# Fitting a nanobody to the strands and loops of ribosomal protein bL25

A protein surface made of β-strands and loops poses a mixed chemical problem. A binder must shield exposed nonpolar side chains from water while leaving the neighboring charges and backbone groups either solvated or paired. Here that surface belongs to the large ribosomal subunit protein bL25 of Aliivibrio salmonicida, and the binder is a nanobody. Every structure and binding outcome described below is a computational prediction rather than a measurement.

Target sequence: MKFEAVVRTEQGKGASRRLRHAGKFPAIVYGGTEAPVSIELIHFDVINQMDKPEFYEAIELVIDGATVKVKPQDVQRHAFKPKVEHMDFIRI

Starting nanobody: QLQLVESGGGLVQAGGSMRLSCAASGSIADYFMGWHRQAPGKQRELVAAILDDRTFYDDSVKGRFTISRDNTKNTVYLQMNSLKVEDTAVYYCARHDLTKTSETYWGQGTQVTVSS

Predicted starting complex, target first:
Amino acid sequence: MKFEAVVRTEQGKGASRRLRHAGKFPAIVYGGTEAPVSIELIHFDVINQMDKPEFYEAIELVIDGATVKVKPQDVQRHAFKPKVEHMDFIRI
Amino acid sequence: QLQLVESGGGLVQAGGSMRLSCAASGSIADYFMGWHRQAPGKQRELVAAILDDRTFYDDSVKGRFTISRDNTKNTVYLQMNSLKVEDTAVYYCARHDLTKTSETYWGQGTQVTVSS
């Protein structure tokens, strides 16, 4: 499965809240030999795939036109709603 | 210019423990702080990281290594338990700025050697 991702231009709690209000959520890609990259994902696209076993095995992220193979490392969920707050991906 | 200084490396027997420290000359509080390692003939790769209250570990060290930090001392730690010969590497501390600048600062590295 494949998701389009955009590199974030703003960081911090305020920027993250604005993303979530806009139907997105912040994520980070790290691991391997490359530097970490802070991205944003469309919540609707991701949440609809998270009940599938393949989601937890391997994912392709398209970041600035380049495909990066990743695995979900950590998922931060809203305490009371079925929403993703943040996600960490490790490069495979 | 930010400086990172690693310490605590050395020689240790397999199964042993070691604690690495990384002292920063400036703030670490809001940064992606990482421990990377470079084994002989291999590329430097991320081993453990901490950002806010989240910690991340490479699968090869999960359950054995613990990253922590003290923001008041601008110091990051790596507690390494149950060490294996495969853990032999130079360990580097890094501060990654995830803002527009995307700056990364590296320490000089500290050697960890695990003997059987």
């Amino acid at each position: 499965m494949k998701f389009e991702a955009v590199v974030r231009t703003e960081q911090g709690k305020g920027a993250s809240r604005r993303l979530r209000h806009a139907g997105k959520f912040p994520a980070i890609v790290y691991g391997g030999t490359e530097a970490p990259v802070s991205i944003e994902l469309i919540h609707f696209d991701v949440i609809n795939q998270m009940d599938k076993p393949e989601f937890y095995e391997a994912i392709e992220l398209v970041i600035d036109g380049a495909t990066v193979k990743v695995k979900p490392q950590d998922v931060q969920r809203h305490a009371f709603k079925p929403k993703v707050e943040h996600m960490d991906f490790i490069r495979i | 210019q930010l400086q990172l200084v690693e310490s605590g490396g050395g020689l240790v027997q397999a199964g042993g423990s070691m604690r690495l420290s990384c002292a920063a000359s400036g703030s670490i509080a809001d940064y992606f702080m990482g421990w990377h390692r470079q084994a002989p003939g291999k590329q430097r790769e991320l081993v453990a990281a901490i950002l806010d209250d989240r910690t991340f570990y490479d699968d090869s060290v999960k359950g054995r290594f613990t990253i922590s930090r003290d923001n008041t001392k601008n110091t990051v730690y790596l507690q390494m338990n149950s060490l294996k010969v495969e853990d032999t590497a130079v360990y580097y501390c890094a501060r990654h700025d995830l803002t527009k600048t995307s700056e990364t600062y590296w320490g000089q590295g500290t050697q960890v050697t695990v003997s059987s």

Residues are numbered sequentially along each chain, without an antibody scheme.

Initially, binder Phe32 in the CDR1 loop and His96 and Leu98 in CDR3 gather around target Pro36. Binder Phe56 in CDR2 and Leu46 in the framework cover target Tyr30, while binder Arg54 forms a salt bridge with target Asp88. Each mutant is made from, and compared with, the best design so far, called the incumbent.

## The surface around target Tyr30 and Pro36

The first mutant, F56H, replaces the binder ring that lies against target Tyr30. Predicted affinity falls, and Phe56 stays. Histidine still meets target Tyr30 and also reaches Ile90, but its smaller, more polar ring is probably a poorer cover for these side chains.

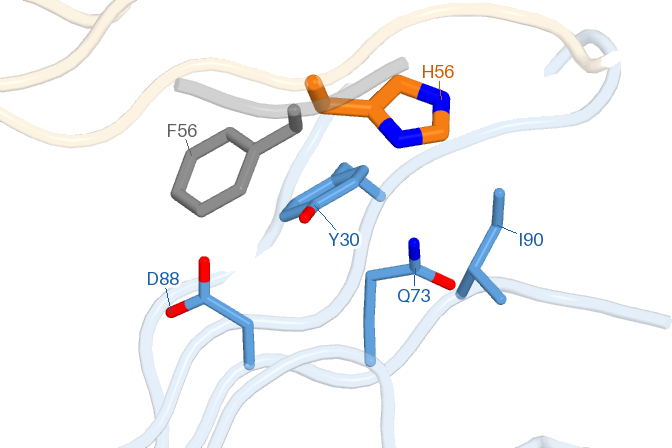
F56H beside target Tyr30, Gln73, Asp88 and Ile90, with the old side chain gray, the new one orange and target residues blue, as in all close-ups. Only one of the repeated predictions is pictured each time, with dashes for its possible hydrogen bonds; the discussion ignores those that don't recur across predictions.

T101P changes a CDR3 threonine that has no lasting contact with the target. The edit is predicted to be advantageous, and this mutant becomes the incumbent. Pro101 rests on target Val37, while binder Leu98 gains contact with target Val37 and Ser38, including a hydrogen bond between its backbone and that of Ser38. Binder Phe32 leaves target Ile28. Because proline restricts backbone rotation, it may hold CDR3 in a shape that pairs with the target strand.

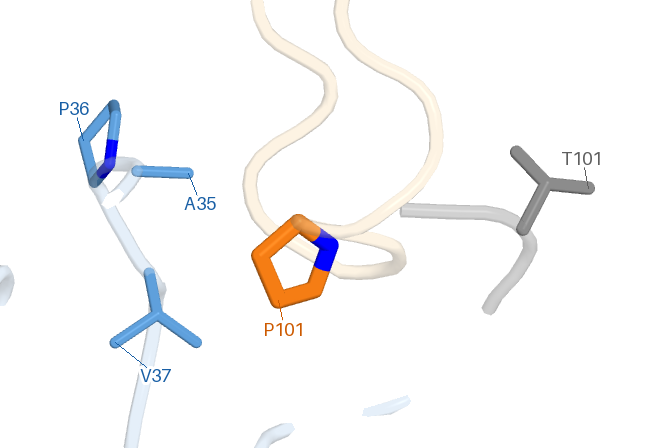
T101P with target Ala35, Pro36 and Val37, the old binder laid onto the new pose.

The next mutant combines F32V and T99E. Binder Phe32 touches target Tyr30 and Pro36, and binder Thr99 lies along target Arg8, Thr9 and Gln11. The pair is predicted to be severely damaging and is discarded. No reliable bound arrangement emerges, so there are no new contacts to interpret, and neither edit can be singled out.

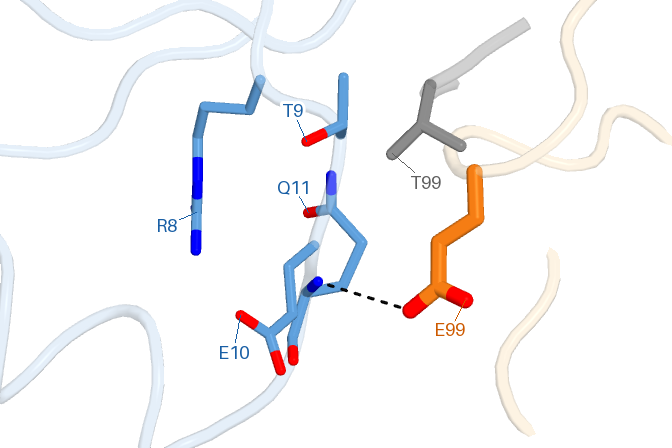
T99E with target Arg8, Thr9, Glu10 and Gln11.

## CDR2 and the interface rim

D30G and Y57F alter the binder's periphery, where Asp30 makes no persistent contact and Tyr57 only grazes target Ile90. Predicted affinity rises, and both edits join Pro101 in the incumbent. Gly30 likewise has no regular partner, and Phe57 merely brushes target Tyr30 and Ile90. These contacts explain neither the gain nor which edit supplies it.

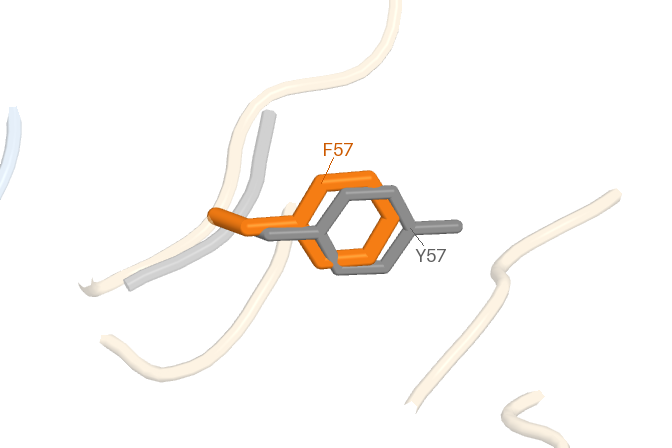
Y57F, with no target residue near enough to draw.

F56N puts a small amide in place of the ring that now contacts target Tyr30 and Asp88. Predicted affinity falls steeply, so the incumbent stands. Asn56 stays against Tyr30 and hydrogen-bonds to both target residues, while binder Leu98 loses target Ile28. Interface hydrogen bonds largely replace bonds to water, and these probably cannot repay the loss of a broad nonpolar face.

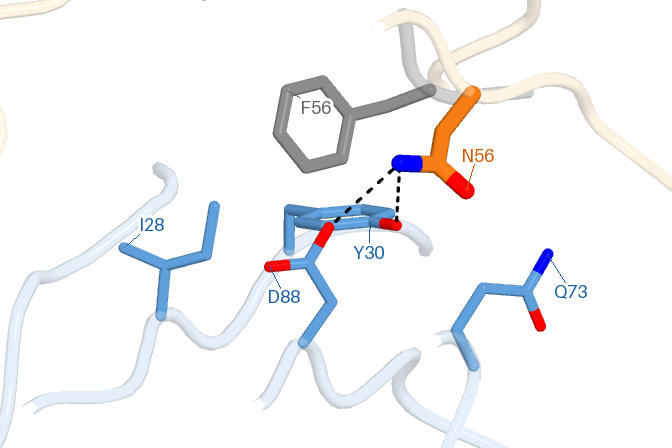
F56N with target Ile28, Tyr30, Gln73 and Asp88.

## Contacts near target Val37 and Ile90

F57Y and P101T restore starting residues where binder Phe57 skims target Tyr30 and Ile90 and binder Pro101 sits on target Val37. The combination is predicted to be strongly damaging and is dropped. Tyr57 just reaches target Gln73, and Thr101 holds no contact. Binder Leu98 loses target Val37 and its backbone bond to Ser38, and binder Thr99 loses target Arg8, although binder Phe32 regains target Ile28. The losses cluster in CDR3, but this mutant alone cannot separate the edits.

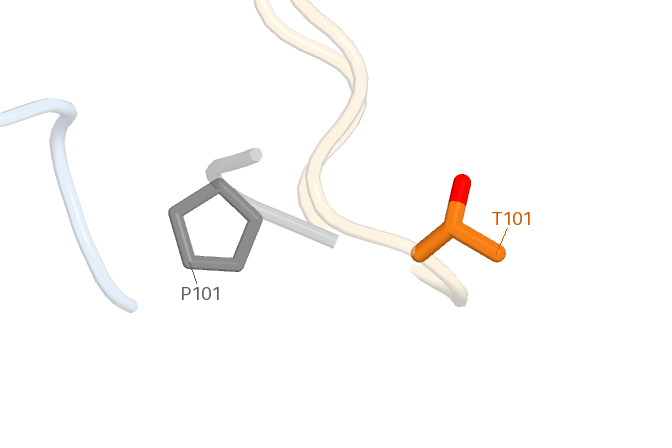
P101T, with the old binder overlaid on the new pose and no target residue close enough to show.

P101S exchanges the proline on target Val37 for a small polar residue. Predicted affinity falls sharply, and proline is retained. Ser101 finds no stable partner. Again binder Leu98 gives up target Val37 and the Ser38 backbone bond, and binder Thr99 leaves target Arg8. New contacts from binder Phe32 to target Ile28, and from binder Arg54 to target Gln76 and His86, apparently cannot compensate for what may be a looser loop.

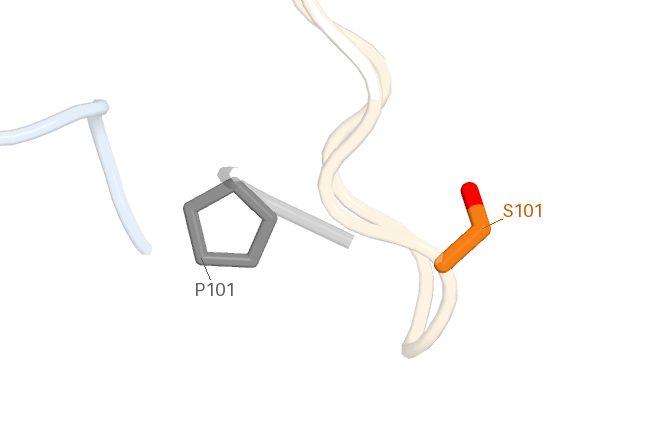
P101S, with the old binder placed on the new pose and no target residue within drawing range.

F56Y and F57Y each add a hydroxyl to a binder ring, the first lying against target Tyr30 and Asp88, the second lightly touching target Tyr30 and Ile90. This mutant is predicted to be damaging, and both phenylalanines remain. Tyr56 contacts target Tyr30 and Ile90, Tyr57 has no consistent contact, and target Ile28 trades binder Leu98 for Phe32. Added polarity at position 56 may shift the packing, though either edit could be responsible.

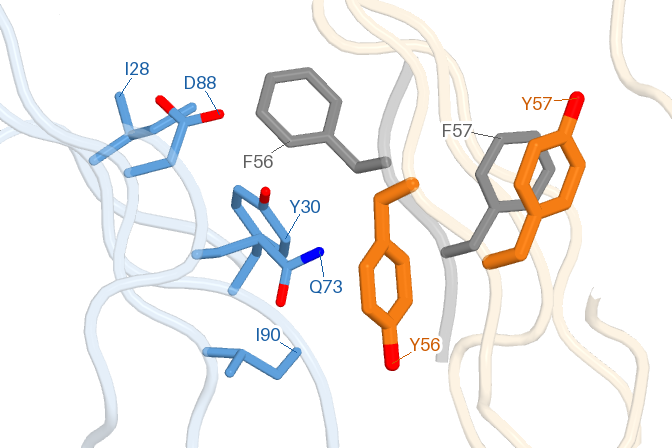
F56Y and F57Y with target Ile28, Tyr30, Gln73, Asp88 and Ile90.

## CDR1, CDR3 and their neighbors

F32L substitutes a branched aliphatic side chain for the binder ring on target Tyr30 and Pro36. Predicted affinity falls, leaving the incumbent unchanged. Leu32 touches only target Pro36. Its forked end may fit this spot awkwardly, but the contacts alone do not establish the cause.

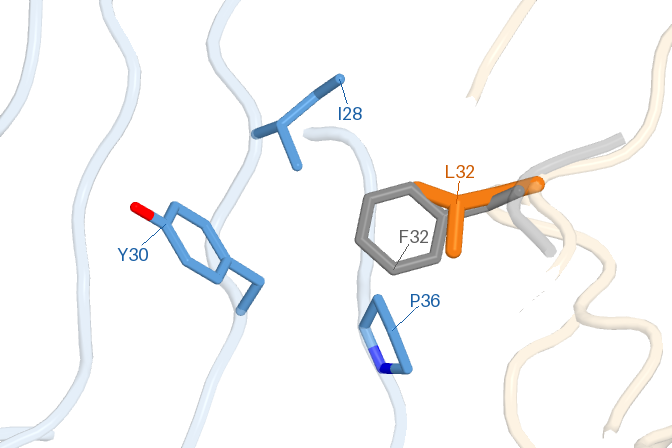
F32L with target Ile28, Tyr30 and Pro36.

P101T now appears by itself, removing the ring that meets target Val37. It is predicted to be highly damaging and is not kept. Thr101 makes no sustained contact, and the shifts seen when it accompanied F57Y recur, including loss of the backbone bond between binder Leu98 and target Ser38. This edit therefore suffices for a large loss, supporting the inference that proline organizes CDR3.

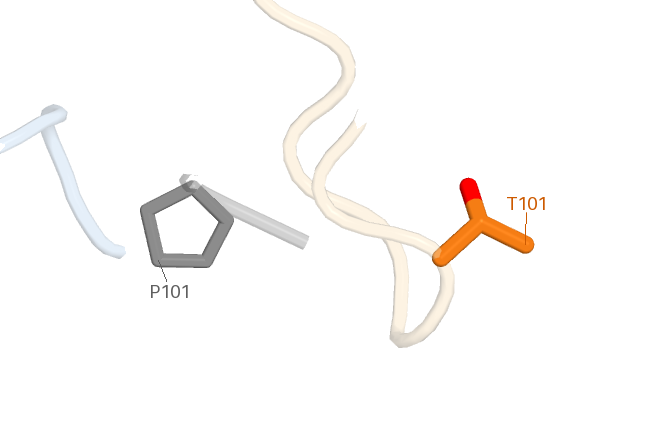
P101T, with the old binder superimposed on the new pose and no target residue near enough to include.

F57W and D97Y enlarge two binder residues: Phe57, which grazes target Tyr30 and Ile90, and Asp97, which has no regular target partner. The pair is predicted to be tolerated, with essentially no change, so the incumbent stays. Trp57 keeps the same faint contacts, and Tyr97 scarcely reaches target Gln11. Both probably remain too exposed for their bulk to matter much.

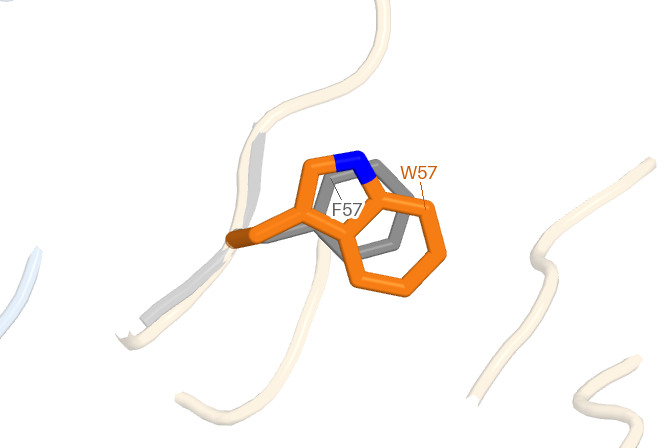
F57W, with no target residue close enough to draw.

L98F changes the binder leucine that nestles among target Ile28, Pro36, Val37 and Ser38 and bonds to the Ser38 backbone. Predicted affinity falls markedly, and leucine stays. Phe98 touches the same target residues plus Gln11, but the backbone bond disappears. Binder Thr99 loses target Arg8 and Thr9, and binder Pro101 loses target Val37. The larger ring probably displaces CDR3. Gains elsewhere do not rescue it: binder Arg54 leans on target His86, and binder Asp59 forms a salt bridge with target Lys71 and a hydrogen bond with Gln73.

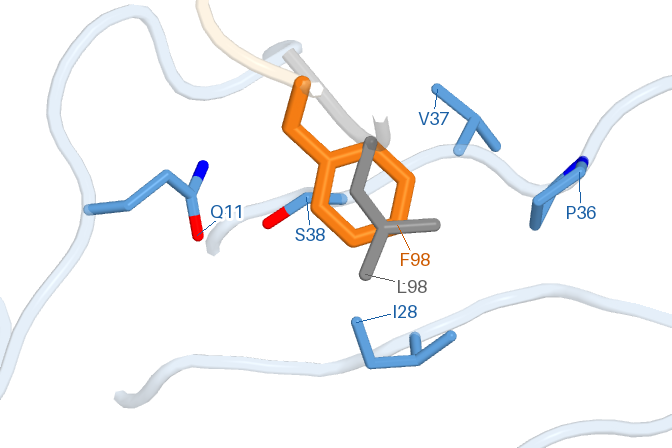
L98F with target Gln11, Ile28, Pro36, Val37 and Ser38.

## The flanks of the site

R54T and T99S shorten two binder side chains. Arg54 hydrogen-bonds to target His86 and pairs with the charge of Asp88, while Thr99 rests against target Arg8, Thr9 and Gln11. Together the edits are predicted to be severely damaging, and neither is carried forward. Thr54 no longer engages the target, and Ser99 only brushes target Thr9 and Gln11. The lost salt bridge, the thinner loop packing or both could account for the result.

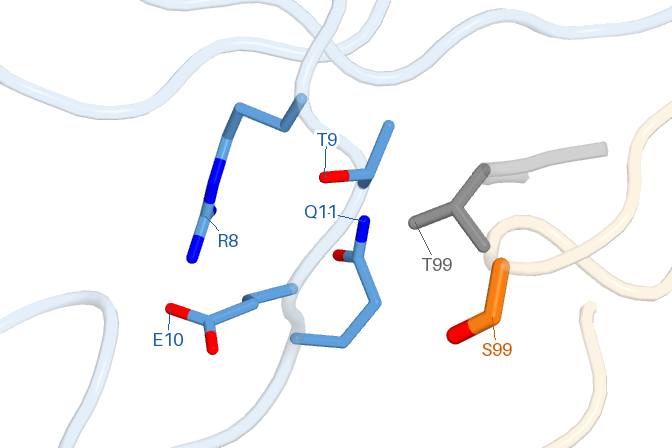
T99S with target Arg8, Thr9, Glu10 and Gln11.

P101Q and T104N introduce amides where binder Pro101 meets target Val37 and binder Thr104 skims target Ala35. Predicted affinity falls far below that of the incumbent, which remains. Gln101 lightly touches target Val7 and Val37, and Asn104 still skims Ala35. The backbone bonds from binder Leu46 to target Gly32 and from binder Leu98 to target Ser38 vanish. Binder Thr99 leaves target Arg8, while binder Phe32 regains target Ile28. This resembles the other proline replacements, although T104N may contribute.

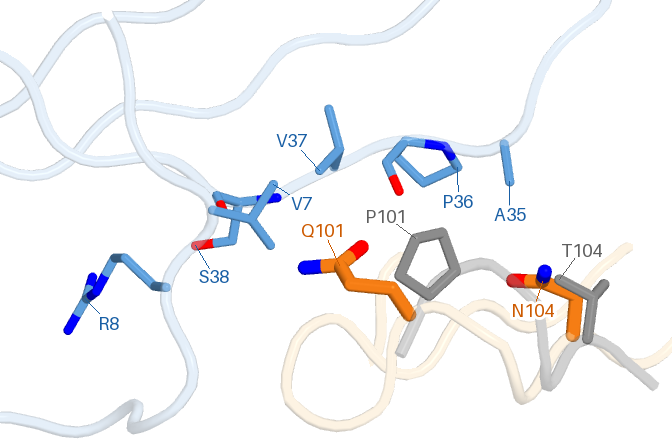
P101Q and T104N with target Val7, Arg8, Ala35, Pro36, Val37 and Ser38.

## Side chains facing target Tyr30

F56V puts a small nonpolar residue in place of the ring on target Tyr30 and Asp88. The edit is predicted to be damaging and is set aside. Val56 reaches only target Tyr30, binder Leu46 loses its backbone bond to target Gly32, and binder Leu98 leaves target Ile28. Hydrophobicity alone seems insufficient here, and the breadth of the ring probably matters too.

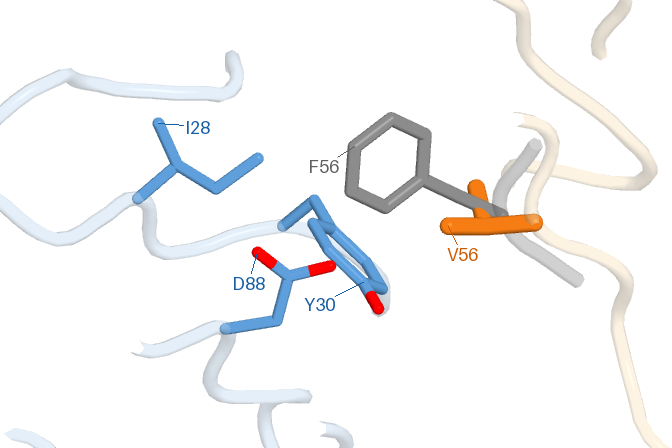
F56V with target Ile28, Tyr30 and Asp88.

F32M replaces the binder ring on target Tyr30 and Pro36 with an unbranched side chain. Predicted affinity rises, and this mutant becomes the incumbent. Met32 touches only target Pro36, just as leucine did, so the contacts do not explain their opposite outcomes. Flexible methionine may settle against the proline ring with less strain.

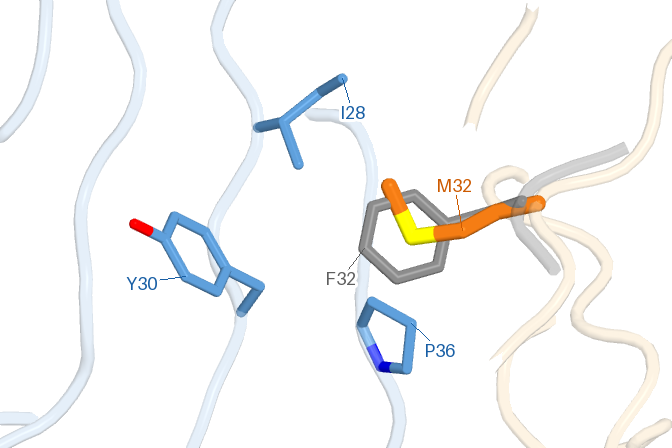
F32M with target Ile28, Tyr30 and Pro36.

## The whole interface

The best design overall carries D30G, F32M, Y57F and T101P, and its predicted binding is far better than that of the starting nanobody.

Final nanobody: QLQLVESGGGLVQAGGSMRLSCAASGSIAGYMMGWHRQAPGKQRELVAAILDDRTFFDDSVKGRFTISRDNTKNTVYLQMNSLKVEDTAVYYCARHDLTKPSETYWGQGTQVTVSS

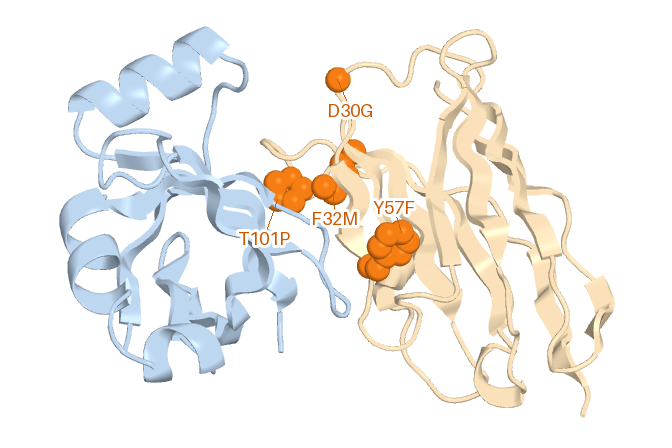
The final complex, with the target pale blue, the binder pale orange and side chains that differ from the start shown as orange spheres.

The predictions favor a CDR3 that lies along the target strand at Val37 and Ser38. Binder Pro101 appears to set the loop, Leu98 supplies aliphatic packing and a backbone hydrogen bond, and Thr99 covers the target loop around Thr9. Target Tyr30 is best served, among the residues tried, by phenylalanine at binder position 56, alongside framework Leu46. Target Pro36 suits a flexible, nonpolar methionine at binder position 32. The salt bridge from binder Arg54 to target Asp88 looks worth keeping, although neither Arg54 nor Thr99 is edited alone. Binder Gly30 and Phe57 are favored as a pair, for reasons the contacts leave open.

The predictions disfavor polar replacements for binder Pro101, an aromatic ring at 98, smaller or more polar residues at 56, and branched leucine at 32. They also caution against accepting new polar contacts at the expense of central packing or the backbone bond to target Ser38.